# Reading a minibinder interface on TSG101

The target is the UEV domain of human tumor susceptibility gene 101 protein (TSG101). Its site here is a largely helical surface, where leucines and valines lie among polar side chains, flanked by loops.

Target sequence: AVSESQLKKMVSKYKYRDLTVRETVNVITLYKDLKPVLDSYVFNDGSSRELMNLTGTIPVPYRGNTYNIPICLWLLDTYPYNPPICFVKPTSSMTIKTGKHVDANGKIYLPYLHEWKHPQSDLLGLIQVMIVVFGDEPPVFSRP

Starting minibinder, 71 residues: QPPPSPEYREHIRRLYRRLLLKLLLNPGAPLLLRIRDARTFVETATPEERRREPKGRRAARRFLREVAAAQ

Every structure and outcome here is a computed prediction, untested by experiment. Each step makes one or more replacements in the incumbent, the best binder so far. Target residues are marked as such; all others are the binder's.

## Step 1: T44G

Problem: What happens when T44, in helix 2, loses its side chain?

Solution: With T44G, computed binding goes down sharply. Packing against target Q120 disappears, but the greater cost may be glycine's flexibility, which tends to destabilize helices.

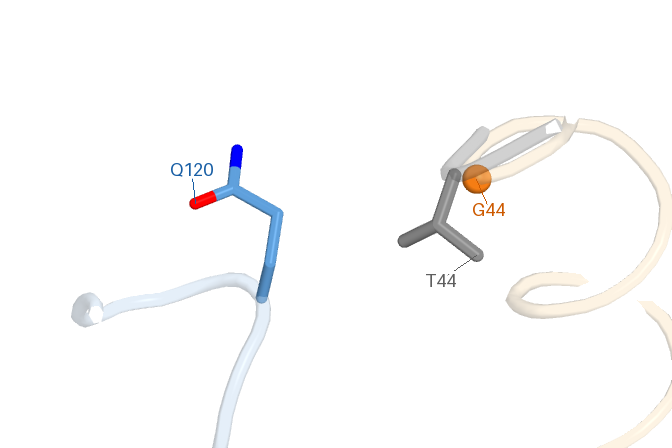
T44G beside target Q120, with the old side chain gray, the new orange and target residues blue. Only one of the repeated predictions is pictured each time, with dashes for its possible hydrogen bonds; the description keeps to bonds found in a majority of the models.

## Step 2: D37A and A70E

Problem: What if helix 2 gives up an acid and helix 4 gains one?

Solution: D37A with A70E takes computed binding down slightly. A37 cannot keep the hydrogen bond to target Q128, while position 70 has no lasting target contact either way. Their shares cannot be separated here.

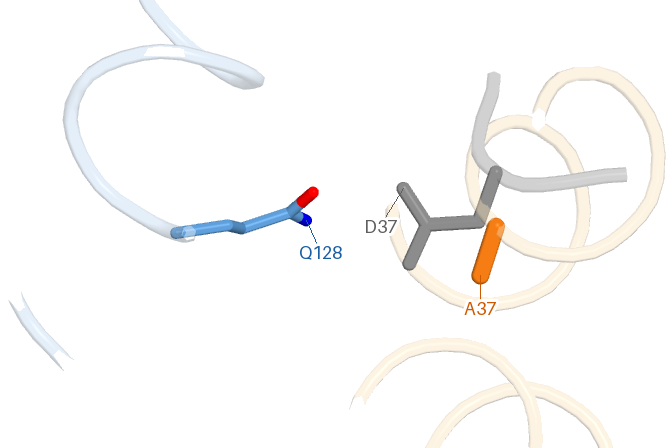
D37A beside target Q128.

## Step 3: Y8H

Problem: Can histidine stand in for tyrosine in helix 1?

Solution: Y8H sends computed binding far down. Y8 lies against target K100 and H101 and hydrogen-bonds to the latter; with H8, the binder has no reliable placement. The shorter side chain may fail to reach that loop.

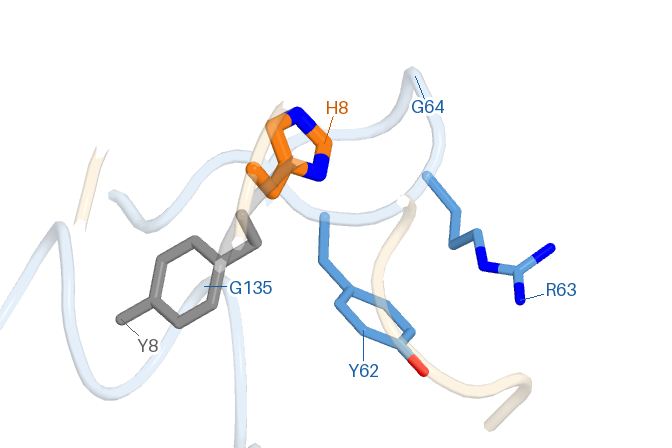
Y8H, with the old binder overlaid on the new pose, near target Y62, R63, G64 and G135.

## Step 4: Y16L

Problem: How does leucine compare with an aromatic ring midway along helix 1?

Solution: Computed binding goes down with Y16L. Tyrosine rests on target Q128 and V129, whereas leucine reaches only the first, suggesting that it covers too little surface. P30 and L32 also lose touch with target L30.

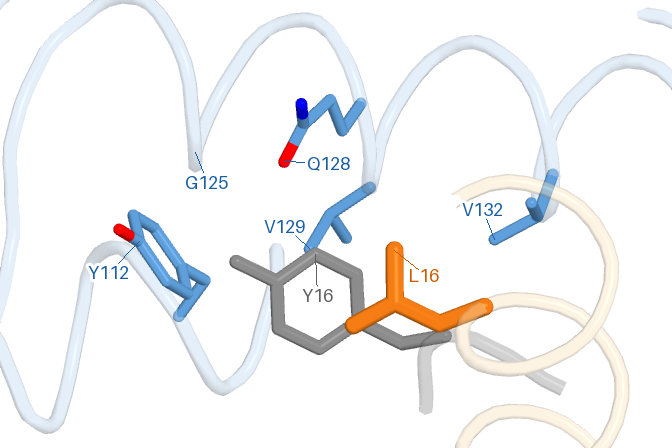
Y16L among target Y112, G125, Q128, V129 and V132.

## Step 5: L23P

Problem: What does proline do late in helix 1?

Solution: L23P brings computed binding down. Leucine only grazes target Q128, and proline makes no lasting contact. Lacking a backbone amide hydrogen, proline probably distorts the helix, consistent with L19 leaving target V132.

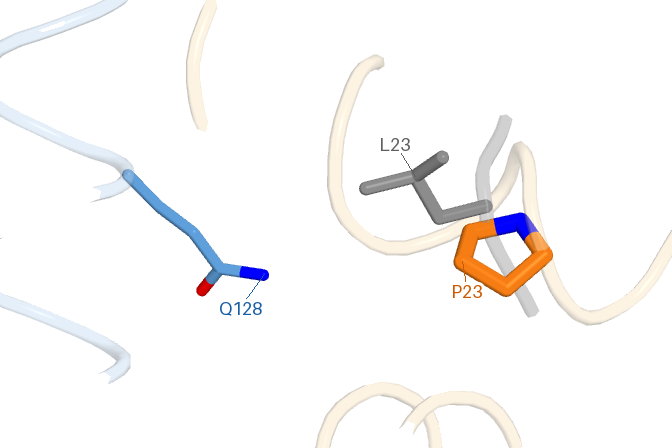
L23P near target Q128.

## Step 6: L32T and L33H

Problem: What if two neighboring leucines in helix 2 turn polar?

Solution: Under L32T and L33H, computed binding goes down. Position 32 loses its packing against target N26 and L30. H33 keeps leucine's contact with target L30, adds target L124 and hydrogen-bonds to the backbone of target N26, apparently without making up for the losses.

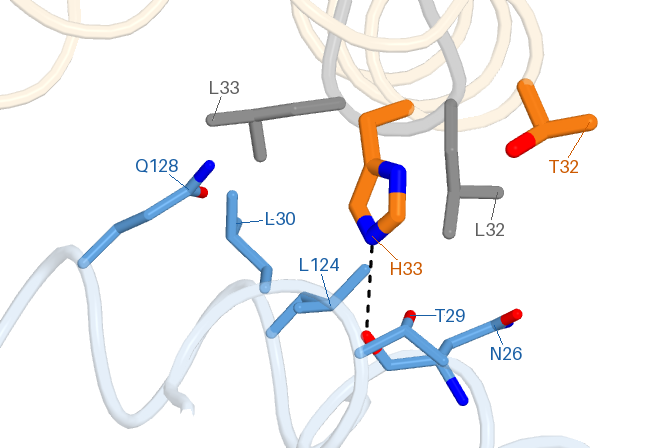
L32T and L33H among target N26, T29, L30, L124 and Q128.

## Step 7: L32T

Problem: How does the threonine fare alone?

Solution: L32T drives computed binding down steeply. Where leucine sits against target N26 and L30, the shorter threonine merely brushes the latter. H33 may have cushioned that loss of nonpolar contact in the previous step.

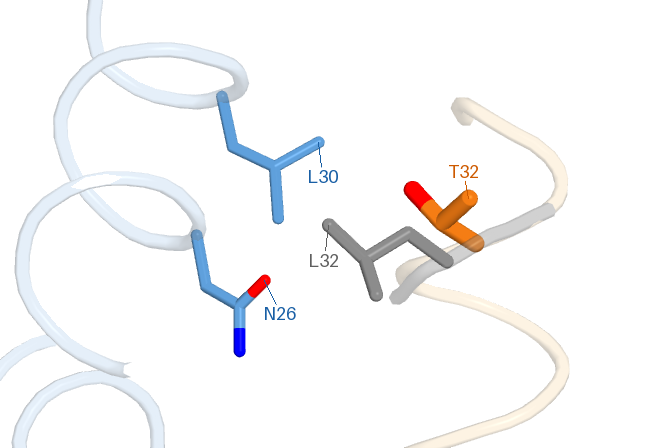
L32T beside target N26 and L30.

## Step 8: L15Y and L19R

Problem: Do tyrosine and arginine suit the contact face of helix 1?

Solution: Computed binding goes far down with L15Y and L19R, and the binder's position becomes uncertain. Both leucines touch target V132, and L19 also meets target Q128. Bulk or charge may be unwelcome here, though neither replacement is isolated.

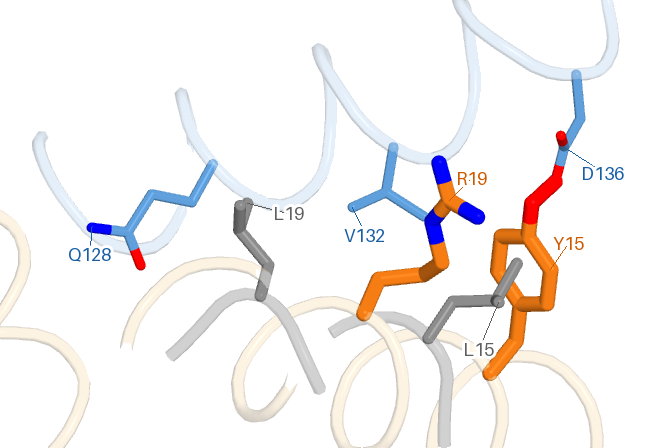
L15Y and L19R near target Q128, V132 and D136.

## Step 9: I12W

Problem: What does a large ring do at position 12 of helix 1?

Solution: I12W moves computed binding down. Isoleucine contacts target V132 and V133; tryptophan contacts target H101, P111 and V133. Y8, R9 and L15 each lose packing they had, suggesting that the ring displaces its neighbors.

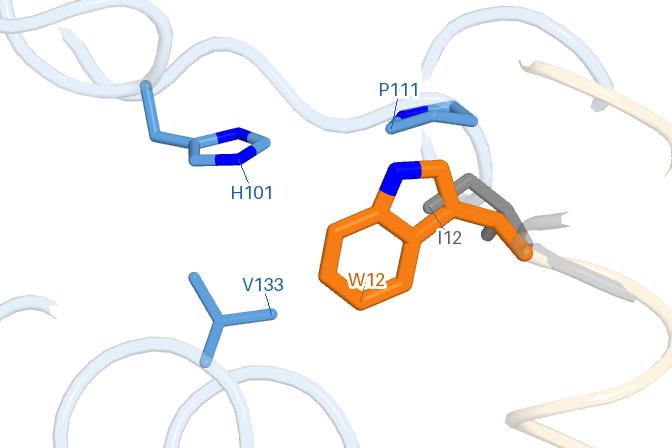
I12W, with the old binder overlaid on the new pose, beside target H101, P111 and V133.

## Step 10: Q1L

Problem: What if the binder's opening loop begins with a nonpolar residue?

Solution: With Q1L, computed binding goes down heavily, and no dependable pose emerges. Glutamine lies against target Y109 and hydrogen-bonds to the backbone of target G99. Leucine's side chain cannot form that bond, which may help position the loop.

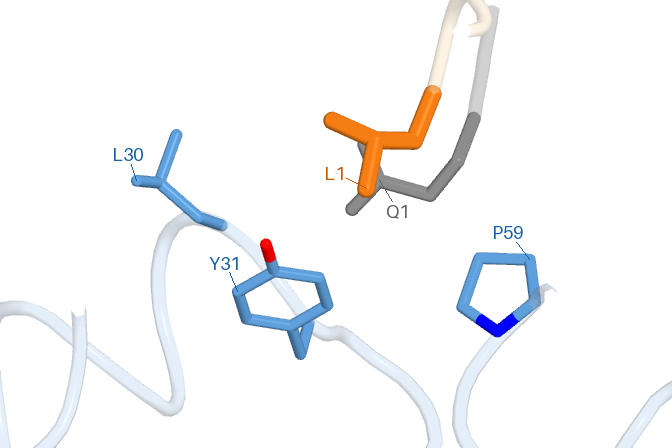
Q1L, with the old binder overlaid on the new pose, near target L30, Y31 and P59.

## Step 11: L19H

Problem: How does histidine compare with leucine at position 19 of helix 1?

Solution: Computed binding goes up with L19H, and this variant becomes the incumbent. Histidine preserves the packing against target Q128 and V132 and adds a hydrogen bond to that glutamine. A compact polar ring seems suited to this mixed surface.

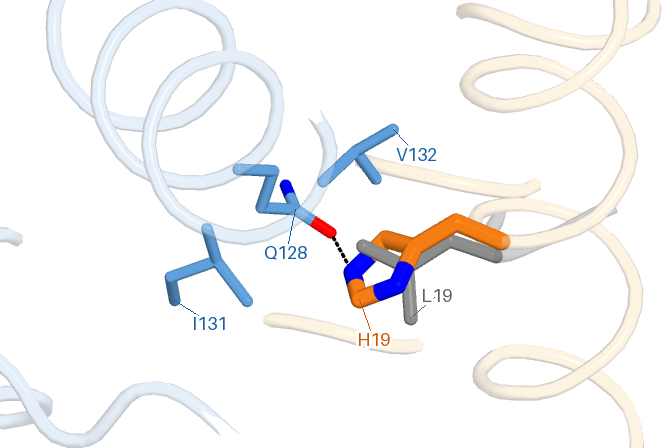
L19H beside target Q128, I131 and V132.

## Step 12: Q1Y and R36W

Problem: What do aromatics bring to the opening loop and helix 2?

Solution: Q1Y with R36W sends computed binding far down, leaving the pose uncertain. The pair removes both the glutamine that bonds to target G99 and the arginine that forms a salt bridge with target D122. Either loss could be responsible.

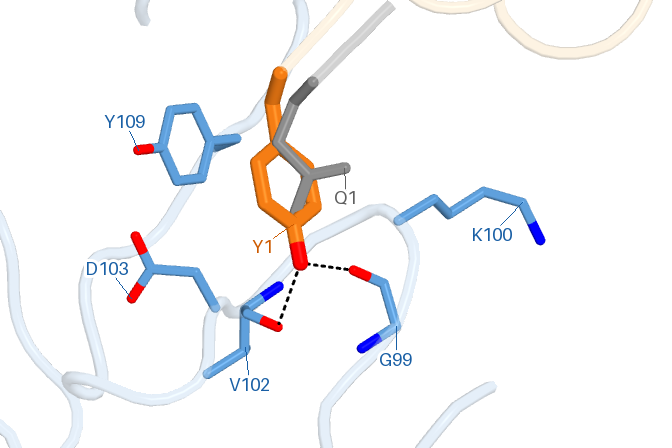
Q1Y near target G99, K100, V102, D103 and Y109.

## Step 13: R36I

Problem: What if position 36 alone becomes nonpolar?

Solution: R36I takes computed binding down sharply. Isoleucine retains arginine's packing against target L124 but loses the salt bridge to target D122, so the charge pair probably matters.

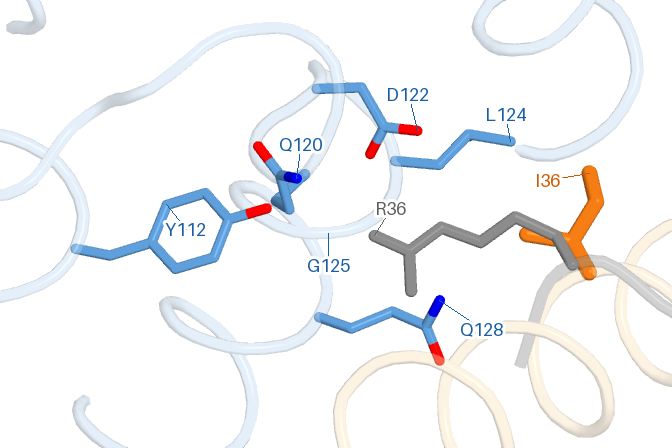
R36I with nearby target residues, including Q120, D122 and L124.

## Step 14: I12T and T44S

Problem: What happens with smaller, hydroxyl-bearing side chains in both contact helices?

Solution: With I12T and T44S, computed binding goes up, and both join H19 in the incumbent. T12 keeps isoleucine's contact with target V133, while S44 lets go of target Q120. P4, Y8 and R9 gain packing against target H114, P111 and E115, respectively, although Y8 stops packing against target H101. The binder may settle differently, but neither replacement earns the credit alone.

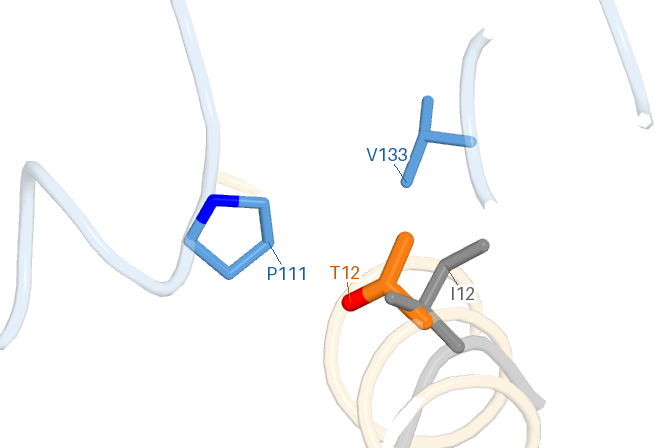
I12T beside target P111 and V133.

## Step 15: L32T

Problem: How does threonine at position 32 behave in this incumbent?

Solution: L32T leaves computed binding about level, and L32 stays. Packing against target N26 and L30 again dwindles to a glancing contact. Q1 gains a hydrogen bond to target Y109, but the contacts do not clearly explain the contrast with step 7.

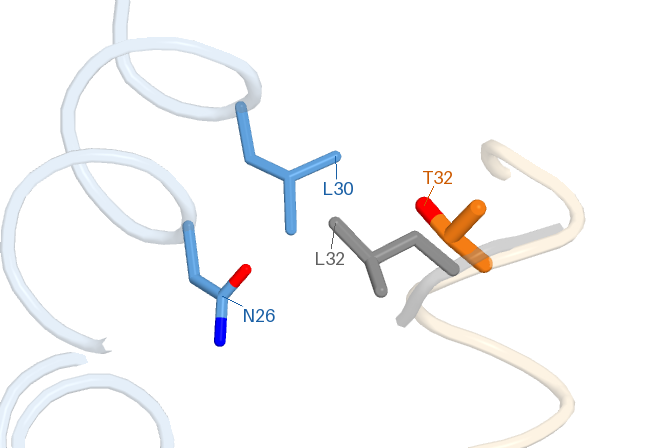
L32T near target N26 and L30.

## Step 16: D37A

Problem: What does removing this helix 2 acid do on its own?

Solution: Computed binding is essentially unchanged by D37A, so the incumbent keeps D37. Its hydrogen bond to target Q128 disappears and seems dispensable here, perhaps because H19 engages the same residue.

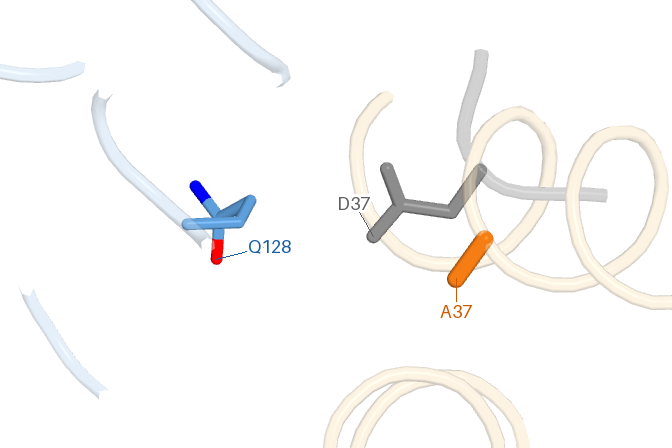
D37A near target Q128.

## Step 17: L23V

Problem: What does valine do late in helix 1?

Solution: L23V nudges computed binding up slightly and is kept. Leucine and valine both just skim target Q128, so the contacts leave this small gain unexplained.

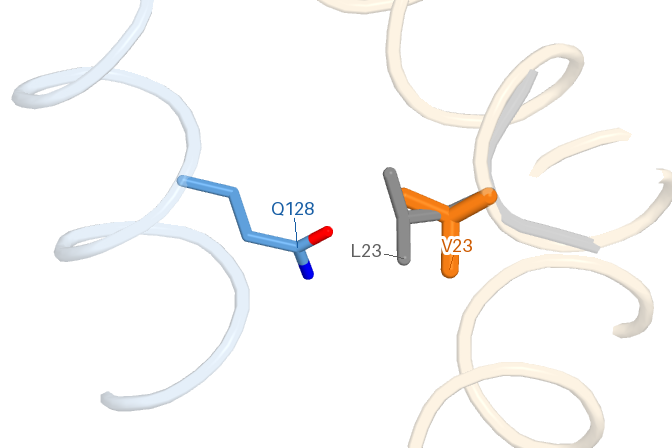
L23V near target Q128.

## What this target wants

The best design carries I12T, L19H, L23V and T44S. Its computed binding is far above the start's, and its interface is confidently modelled.

Final sequence: QPPPSPEYREHTRRLYRRHLLKVLLNPGAPLLLRIRDARTFVESATPEERRREPKGRRAARRFLREVAAAQ

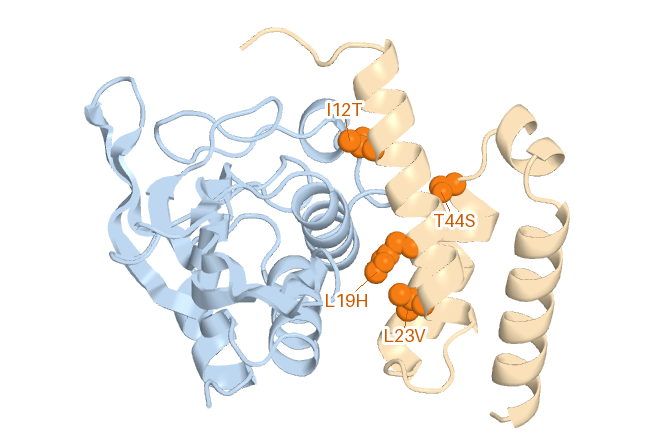
The final complex, with the target pale blue, the binder pale orange and side chains that differ from the start as orange spheres.

Along helix 1, the predictions favor tyrosine at 8 against target K100 and H101, leucine at 15 on target V132, and tyrosine at 16 over target V129. They prefer histidine at 19, which both packs and hydrogen-bonds with target Q128, and a compact residue at 12, where threonine is tested only alongside S44.

Elsewhere they favor glutamine at 1 beside target Y109, arginine at 36 opposite target D122, and leucine at 32 near target L30, though its importance depends on the surrounding sequence. They disfavor glycine at 44, proline at 23, tryptophan at 12, the Y15 and R19 pairing, smaller substitutes for the two tyrosines, and nonpolar replacements at 1 or 36.